# Designing a minibinder against a host attachment protein

Our target was the host attachment protein from Paracoccaceae.

Target sequence: MAMLTSKTWVVVADSERAMILENAGDTRAPVLRQVQRFEAPEVLNAPGGPADQGRDQRTPVEPPDRVRQAAEAMVGDVLARLAKGGFEQLVLVAPPQVLGAIRDRMPVAVKALVKAEVPKTLTKHPLPKVAELVAEALAEA

Starting binder: PRIKDVELDIEADKEKETPEYIPLTIKIKLLLYDGSEVPFFQYKYFRNNITKDEIIDKVAKSLFEDHQDYEFTEEDKELAKKLLKEKANN

Here is the predicted structure of the unmutated complex.
């Protein structure tokens, strides 16, 4: 059973932004505070990219590939920060494709600390609402 | 809450700079009249020719979006941006 203890960090992400949050409260009254906010690099239609094989430059045909690459760069930045530690347990909150990207790139030592995954997009809520929604999701699991 | 003052630190991550963009580490602290502080820490990619004023506008938007529960007024937000731009250009 996963719970938001005082040494639990929460990653809340979608494909464009992510936050690493710490619980500065306790399990009964969690208070999420931002450790660091991240954003994916702006997607650019650069010549010679993986999707640029003679296509019409006015209409980029494979923007999802560049969007995915930008999201993966952000995931790398998040994981680099998590690798520095500071937490005993980790909860991941993101849509399934972002959860997959995180899992696939996560170092084994960090992966061992993951106690729950919540397949939801909560990145657009204020932090007190995120705390409420995450606690509710964990209780329902 | 009423904003009294701000603190700002901006550092570039030159190891990840490319010809198109540079990642910046931006730390902001809002100092409120009730003695409390609102910290904000962002790692964000910007185009290489971005101005400091543009950086502040974008980062302040994210700061206030993340702290809607404080119910800052538009006057508070404009003061904060003014003070941050003054710090950035000092």
């Amino acid at each position: 059973m996963a719970m938001l203890t005082s040494k639990t960090w929460v990653v809340v992400a979608d494909s464009e932004r992510a936050m690493i949050l710490e619980n500065a409260g306790d399990t009964r009254a969690p208070v999420l505070r931002q450790v660091q906010r991240f954003e994916a690099p702006e997607v650019l239609n650069a010549p010679g990219g993986p999707a640029d094989q003679g296509r019409d430059q006015r209409t980029p045909v494979e923007p999802p590939d560049r969007v995915r690459q930008a999201a993966e760069a952000m995931v790398g930045d998040v994981l680099a920060r998590l690798a520095k530690g500071g937490f005993e347990q980790l909860v991941l909150v993101a849509p399934p494709q972002v959860l997959g990207a995180i899992r696939d790139r996560m170092p084994v030592a960090v992966k061992a600390l993951v106690k729950a995954e919540v397949p939801k997009t909560l990145t657009k809520h204020p932090l007190p609402k995120v705390a409420e929604l995450v606690a509710e999701a964990l209780a329902e699991a | 809450p009423r904003i009294k003052d701000v603190e700002l630190d901006i550092e570039a991550d030159k190891e990840k700079e490319t010809p198109e963009y540079i990642p910046l580490t931006i730390k902001i602290k809002l100092l409120l009249y009730d003695g409390s502080e609102v910290p904000f820490f962002q790692y964000k990619y910007f185009r290489n020719n971005i101005t400091k004023d543009e950086i502040i506008d974008k980062v302040a938007k994210s700061l206030f979006e993340d702290h809607q529960d404080y119910e800052f007024t538009e006057e508070d937000k404009e003061l904060a941006k003014k003070l941050l731009k003054e710090k950035a250009n000092n």

All structures and outcomes here came from computation, not from experiment.

## 1. Y45->W

We began on the binder's third strand, where Y45 rested against target P41 and D77 and hydrogen-bonded to the latter. With Y45->W, predicted binding worsened, so the starting design remained the current lead. Tryptophan kept the P41 contact and the hydrogen bond but lost the packing against D77, suggesting that the larger ring fitted less snugly.

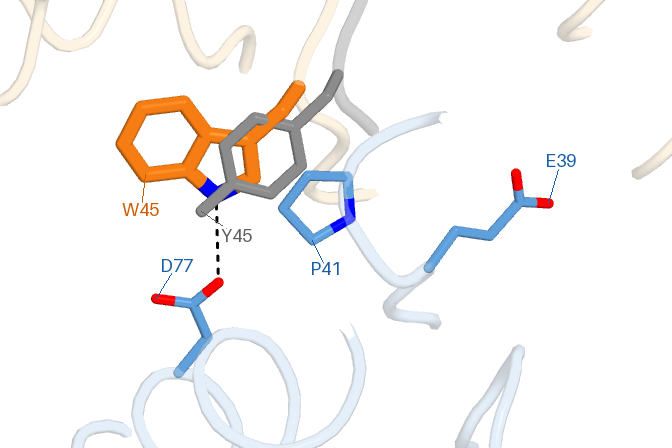
Y45->W beside target E39, P41 and D77, with the old side chain gray, the new one orange and target residues blue. Each close-up shows one of several predicted models, with close polar atoms joined by dashes; only those that persist from model to model count as bonds in the text.

## 2. K16->Y and D66->H

Binder loop residue K16 formed a salt bridge with target D77. Binder D66, on the first helix, made another with target R37, leaned against it and hydrogen-bonded to Q34. Predicted affinity for this pair was severely compromised. No reliable binding pose emerged, perhaps because both salt-bridging charges were gone, though we could not apportion the blame.

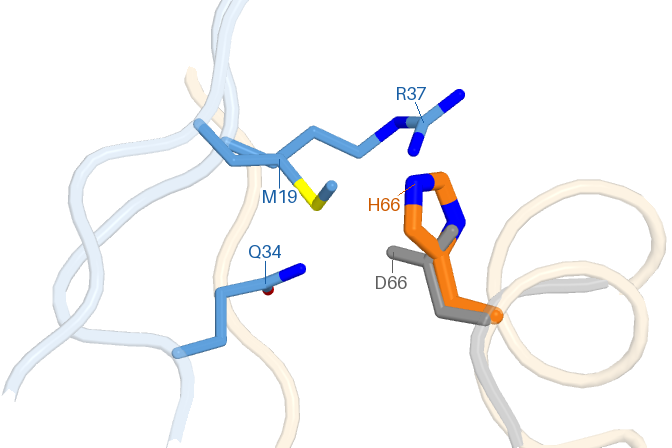
D66->H, overlaid on the earlier pose, with target M19, Q34 and R37.

## 3. D66->K

Here a single mutation reversed the binder's charge facing target R37 and Q34. After D66->K, the binder showed a large loss in computed affinity relative to the current lead. It could not be placed with confidence, plausibly because lysine repelled the arginine that aspartate had attracted.

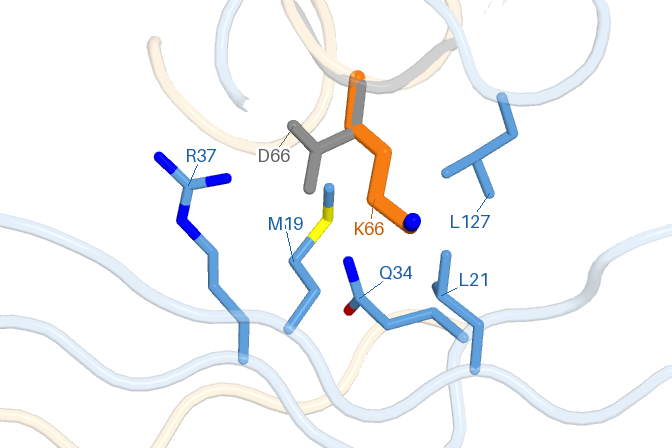
D66->K, overlaid on the earlier pose, with target M19, L21, Q34, R37 and L127.

## 4. Q42->Y and D66->S

Binder Q42, on the third strand, lay against target R37 and hydrogen-bonded to E39, while binder D66 held target R37 and Q34. When both changed, modelled binding worsened sharply. The pose was uncertain. Serine lacked the charge and tyrosine the amide, and either loss could have mattered.

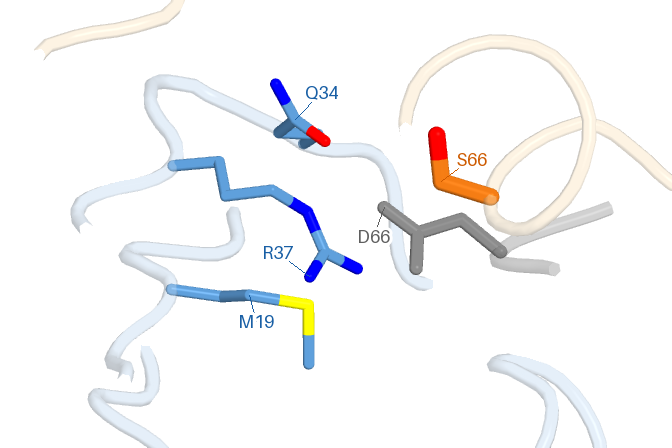
D66->S with target M19, Q34 and R37.

## 5. K16->H and Q42->W

This trial replaced the binder lysine paired with target D77 and the glutamine touching target R37 and E39. Expected affinity fell in the heavily compromised class. We had no trustworthy complex to inspect, but since binder D66 was retained, that aspartate apparently could not secure the interface alone.

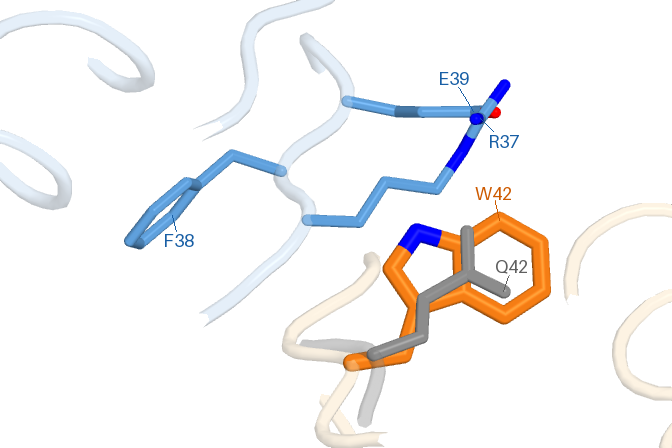
Q42->W with target R37, F38 and E39.

## 6. L24->K and S62->N

Binder L24, on the second strand, had no consistent target contact, and S62, on the first helix, touched target R37. After these mutations, the binder showed a gain in predicted affinity and became the current lead, carrying both forward.

Binder K24 still had no regular partner, whereas N62 kept the packing and added hydrogen bonds to target R37 and E39. Binder K44 stopped packing against target E39. Asparagine's longer reach and ability to both donate and accept hydrogen bonds offered one explanation, but neither mutation was tested alone.

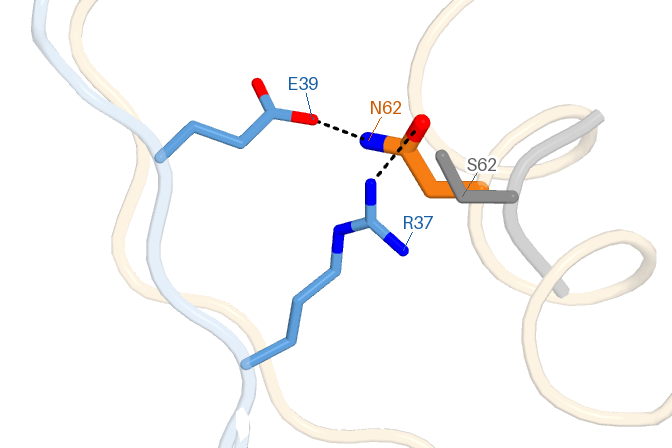
S62->N with target R37 and E39.

## 7. E65->K

Further along that helix, binder E65 formed a salt bridge with target R17. The consequence of E65->K was much worse predicted binding. Lysine found no lasting contact, and new interactions between binder Y21 and target E42 did not compensate. The likely cost was trading attraction to R17 for repulsion.

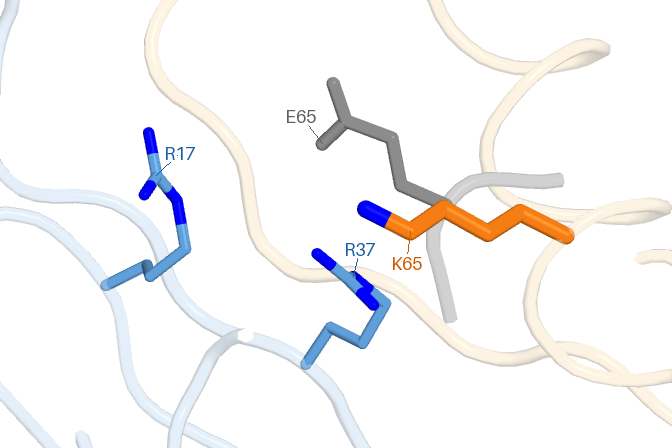
E65->K with target R17 and R37.

## 8. Q42->K and Y45->V

Back on the binder's third strand, Q42 touched target R37 and E39, and Y45 touched target P41 and D77. Modelled affinity for this combination was badly compromised. Without a dependable pose, we could only suspect that lysine was unwelcome beside R37, or that valine was too short and nonpolar to replace tyrosine.

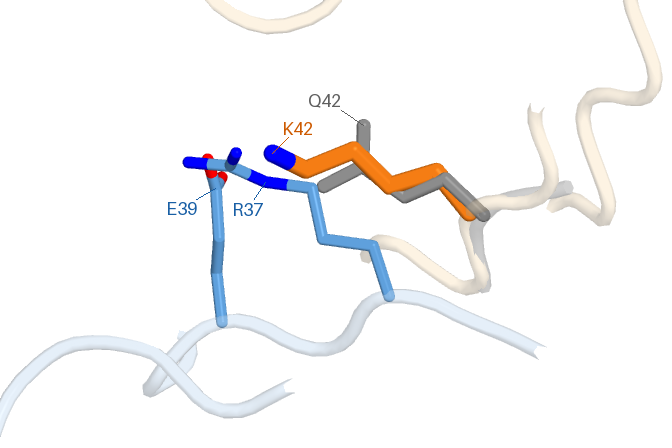
Q42->K, overlaid on the earlier pose, with target R37 and E39.

## 9. D66->S

In the current lead, binder D66 nestled against target M19 and R37, with its hydrogen bond to Q34 and salt bridge to R37. After D66->S alone, the binder showed a steep loss in predicted affinity. Serine only grazed target Q34, R37 and L127, and the bridge from binder E65 to target R17 vanished too. The aspartate probably anchored this stretch of helix.

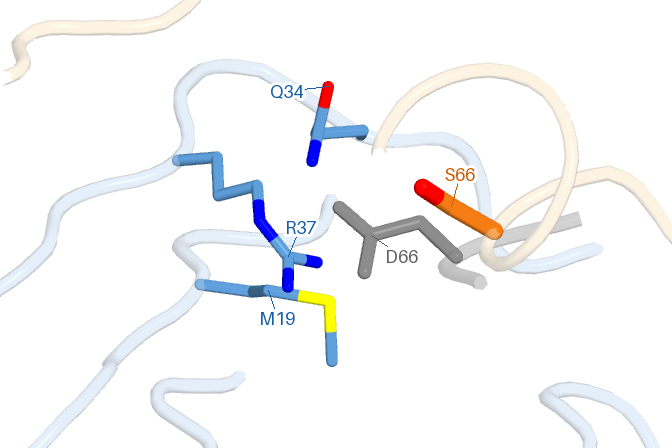
D66->S with target M19, Q34 and R37.

## 10. Y43->R

Binder Y43, on the third strand, shared a backbone hydrogen bond with target R37 and rested against D77. With Y43->R, predicted binding improved, and the mutation joined the current lead.

Arginine kept those contacts and added a salt bridge to target D77, packing against F38 and a backbone hydrogen bond to E39. Elsewhere, binder Y21 met target P41, while binder P39 left target R33. A long, positive side chain seemed to suit this spot, lying along an aromatic ring to reach an acid.

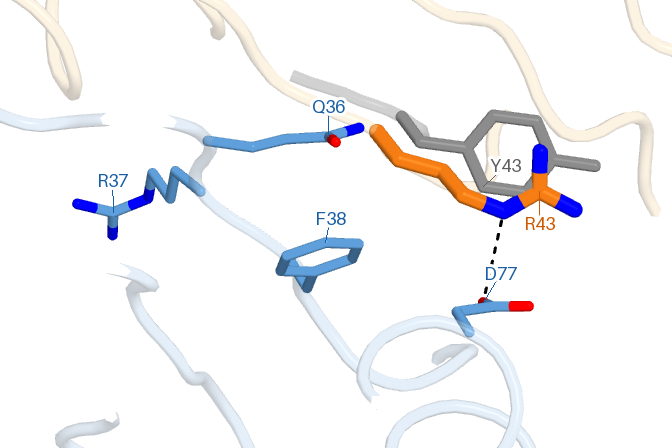
Y43->R with target Q36, R37, F38 and D77.

## 11. P19->A

Binder P19 sat in a loop without a persistent target contact. Computed affinity for P19->A was essentially unaltered, and the current lead stood. Alanine found no stable partner either, so proline's rigidity seemed to matter little here.

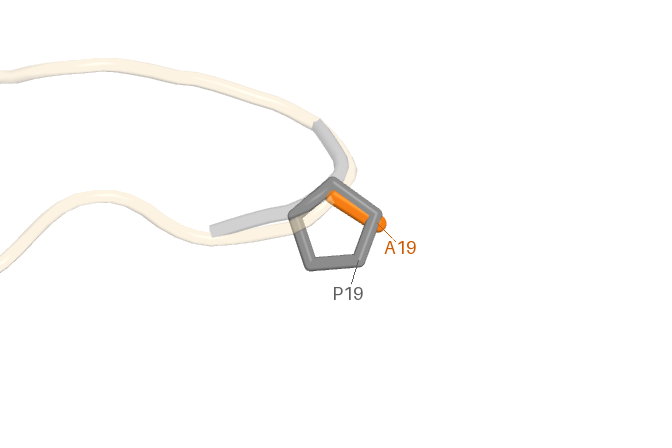
P19->A, with no target residue close enough to draw.

## 12. Q68->L

In another binder loop, Q68 just brushed target P126. After Q68->L, the binder showed rough parity in predicted affinity with the current lead, which stayed in place. Leucine made no sustained contact, presumably because this position was peripheral.

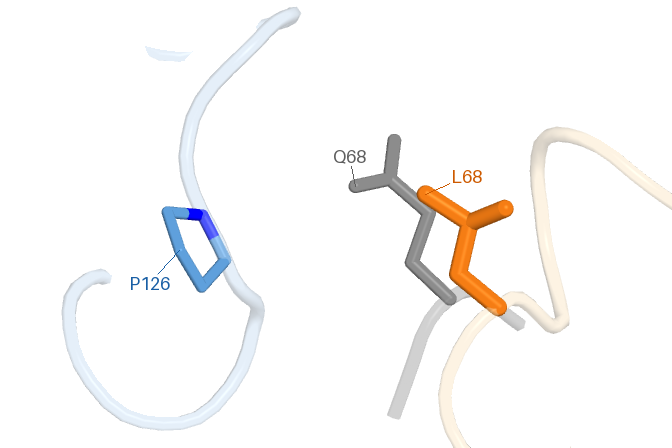
Q68->L with target P126.

## 13. N62->Q

Binder N62 now lay against target R37 and hydrogen-bonded to E39. When it was lengthened to glutamine, modelled binding worsened. The R37 contact survived but the hydrogen bond went, although binder K44 regained its packing against target E39. The extra carbon probably carried the amide out of position.

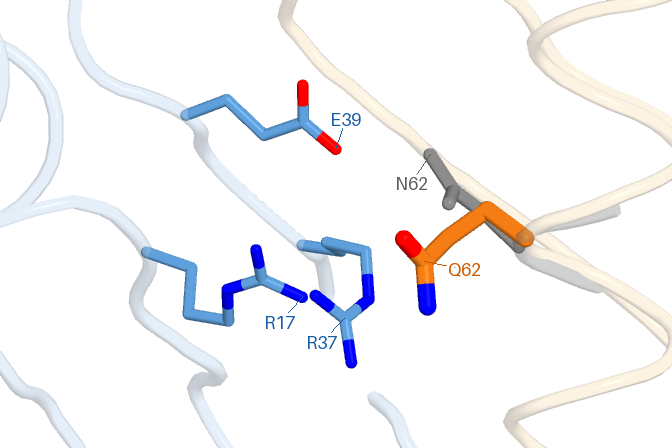
N62->Q with target R17, R37 and E39.

## 14. F40->Y and K44->M

On the binder's third strand, F40 pressed against target Q34 and R37, and K44 formed a salt bridge with target E39. Expected affinity for the pair was about unaltered, and neither was kept. Tyrosine only skimmed Q34 and R37, while methionine lay against E39. Packing may have replaced the salt bridge, though opposing effects could also have cancelled.

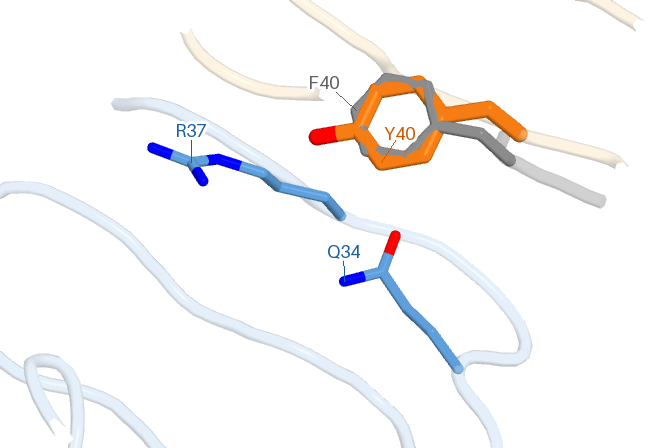
F40->Y with target Q34 and R37.

## 15. Y21->L

Binder Y21, on the second strand, touched target P41. After Y21->L, predicted affinity was about level with the current lead, which kept its tyrosine. Leucine settled against target L44 instead, apparently exchanging one hydrophobic contact for a comparable one.

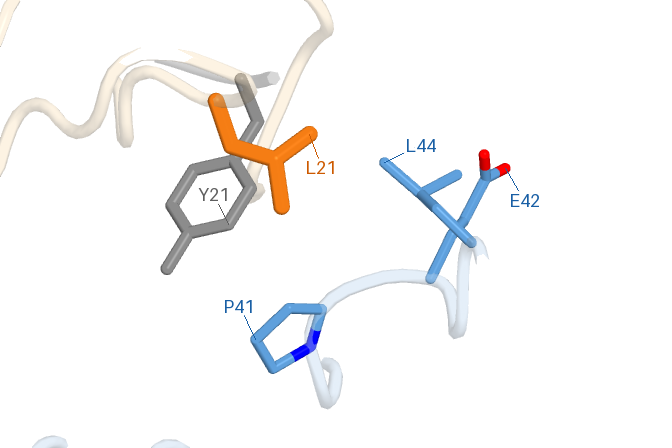
Y21->L with target P41, E42 and L44.

## 16. F40->L and D69->Q

Binder F40 lay against target Q34 and R37, and binder loop residue D69 against target P128. With both mutated, computed binding worsened greatly. No convincing pose remained to explain why. Losing the aromatic ring, the negative charge or both could have been responsible.

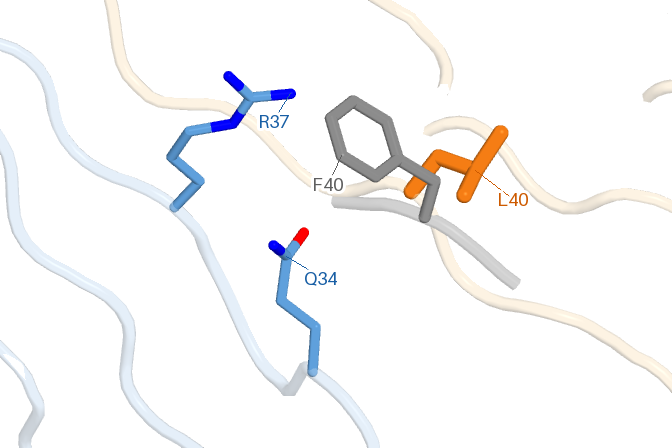
F40->L with target Q34 and R37.

## What the predictions favored

The best design came from trial 10. It carried L24->K, Y43->R and S62->N, had a confidently modelled interface and was predicted to bind far better than the start.

Final binder: PRIKDVELDIEADKEKETPEYIPKTIKIKLLLYDGSEVPFFQRKYFRNNITKDEIIDKVAKNLFEDHQDYEFTEEDKELAKKLLKEKANN

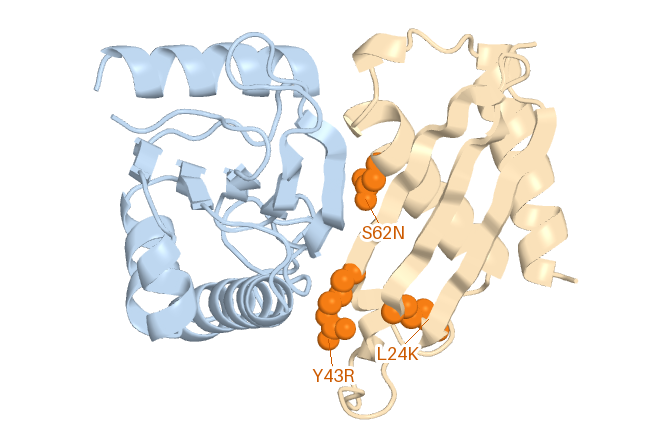
The final complex, with the target pale blue, the binder pale orange and side chains that differ from the start as orange spheres.

So what did this target want? The predictions favored a binder strand, residues 40 to 45, paired through its backbone with target R37 and E39. Along it, they preferred arginine at 43 to meet target F38 and D77, and tyrosine over tryptophan at 45 beside target P41 and D77. The binder's aromatic F40 and polar Q42 both lay against target R37, though neither was changed alone.

On the binder's helix, they favored acids at 65 and 66, facing target R17 and R37, and the shorter amide, asparagine, at 62 for target E39. Binder positions 19, 21 and 68 tolerated the substitutions tried. Above all, the predictions argued against reversing either of those helix charges or trimming binder D66 to a small, neutral side chain.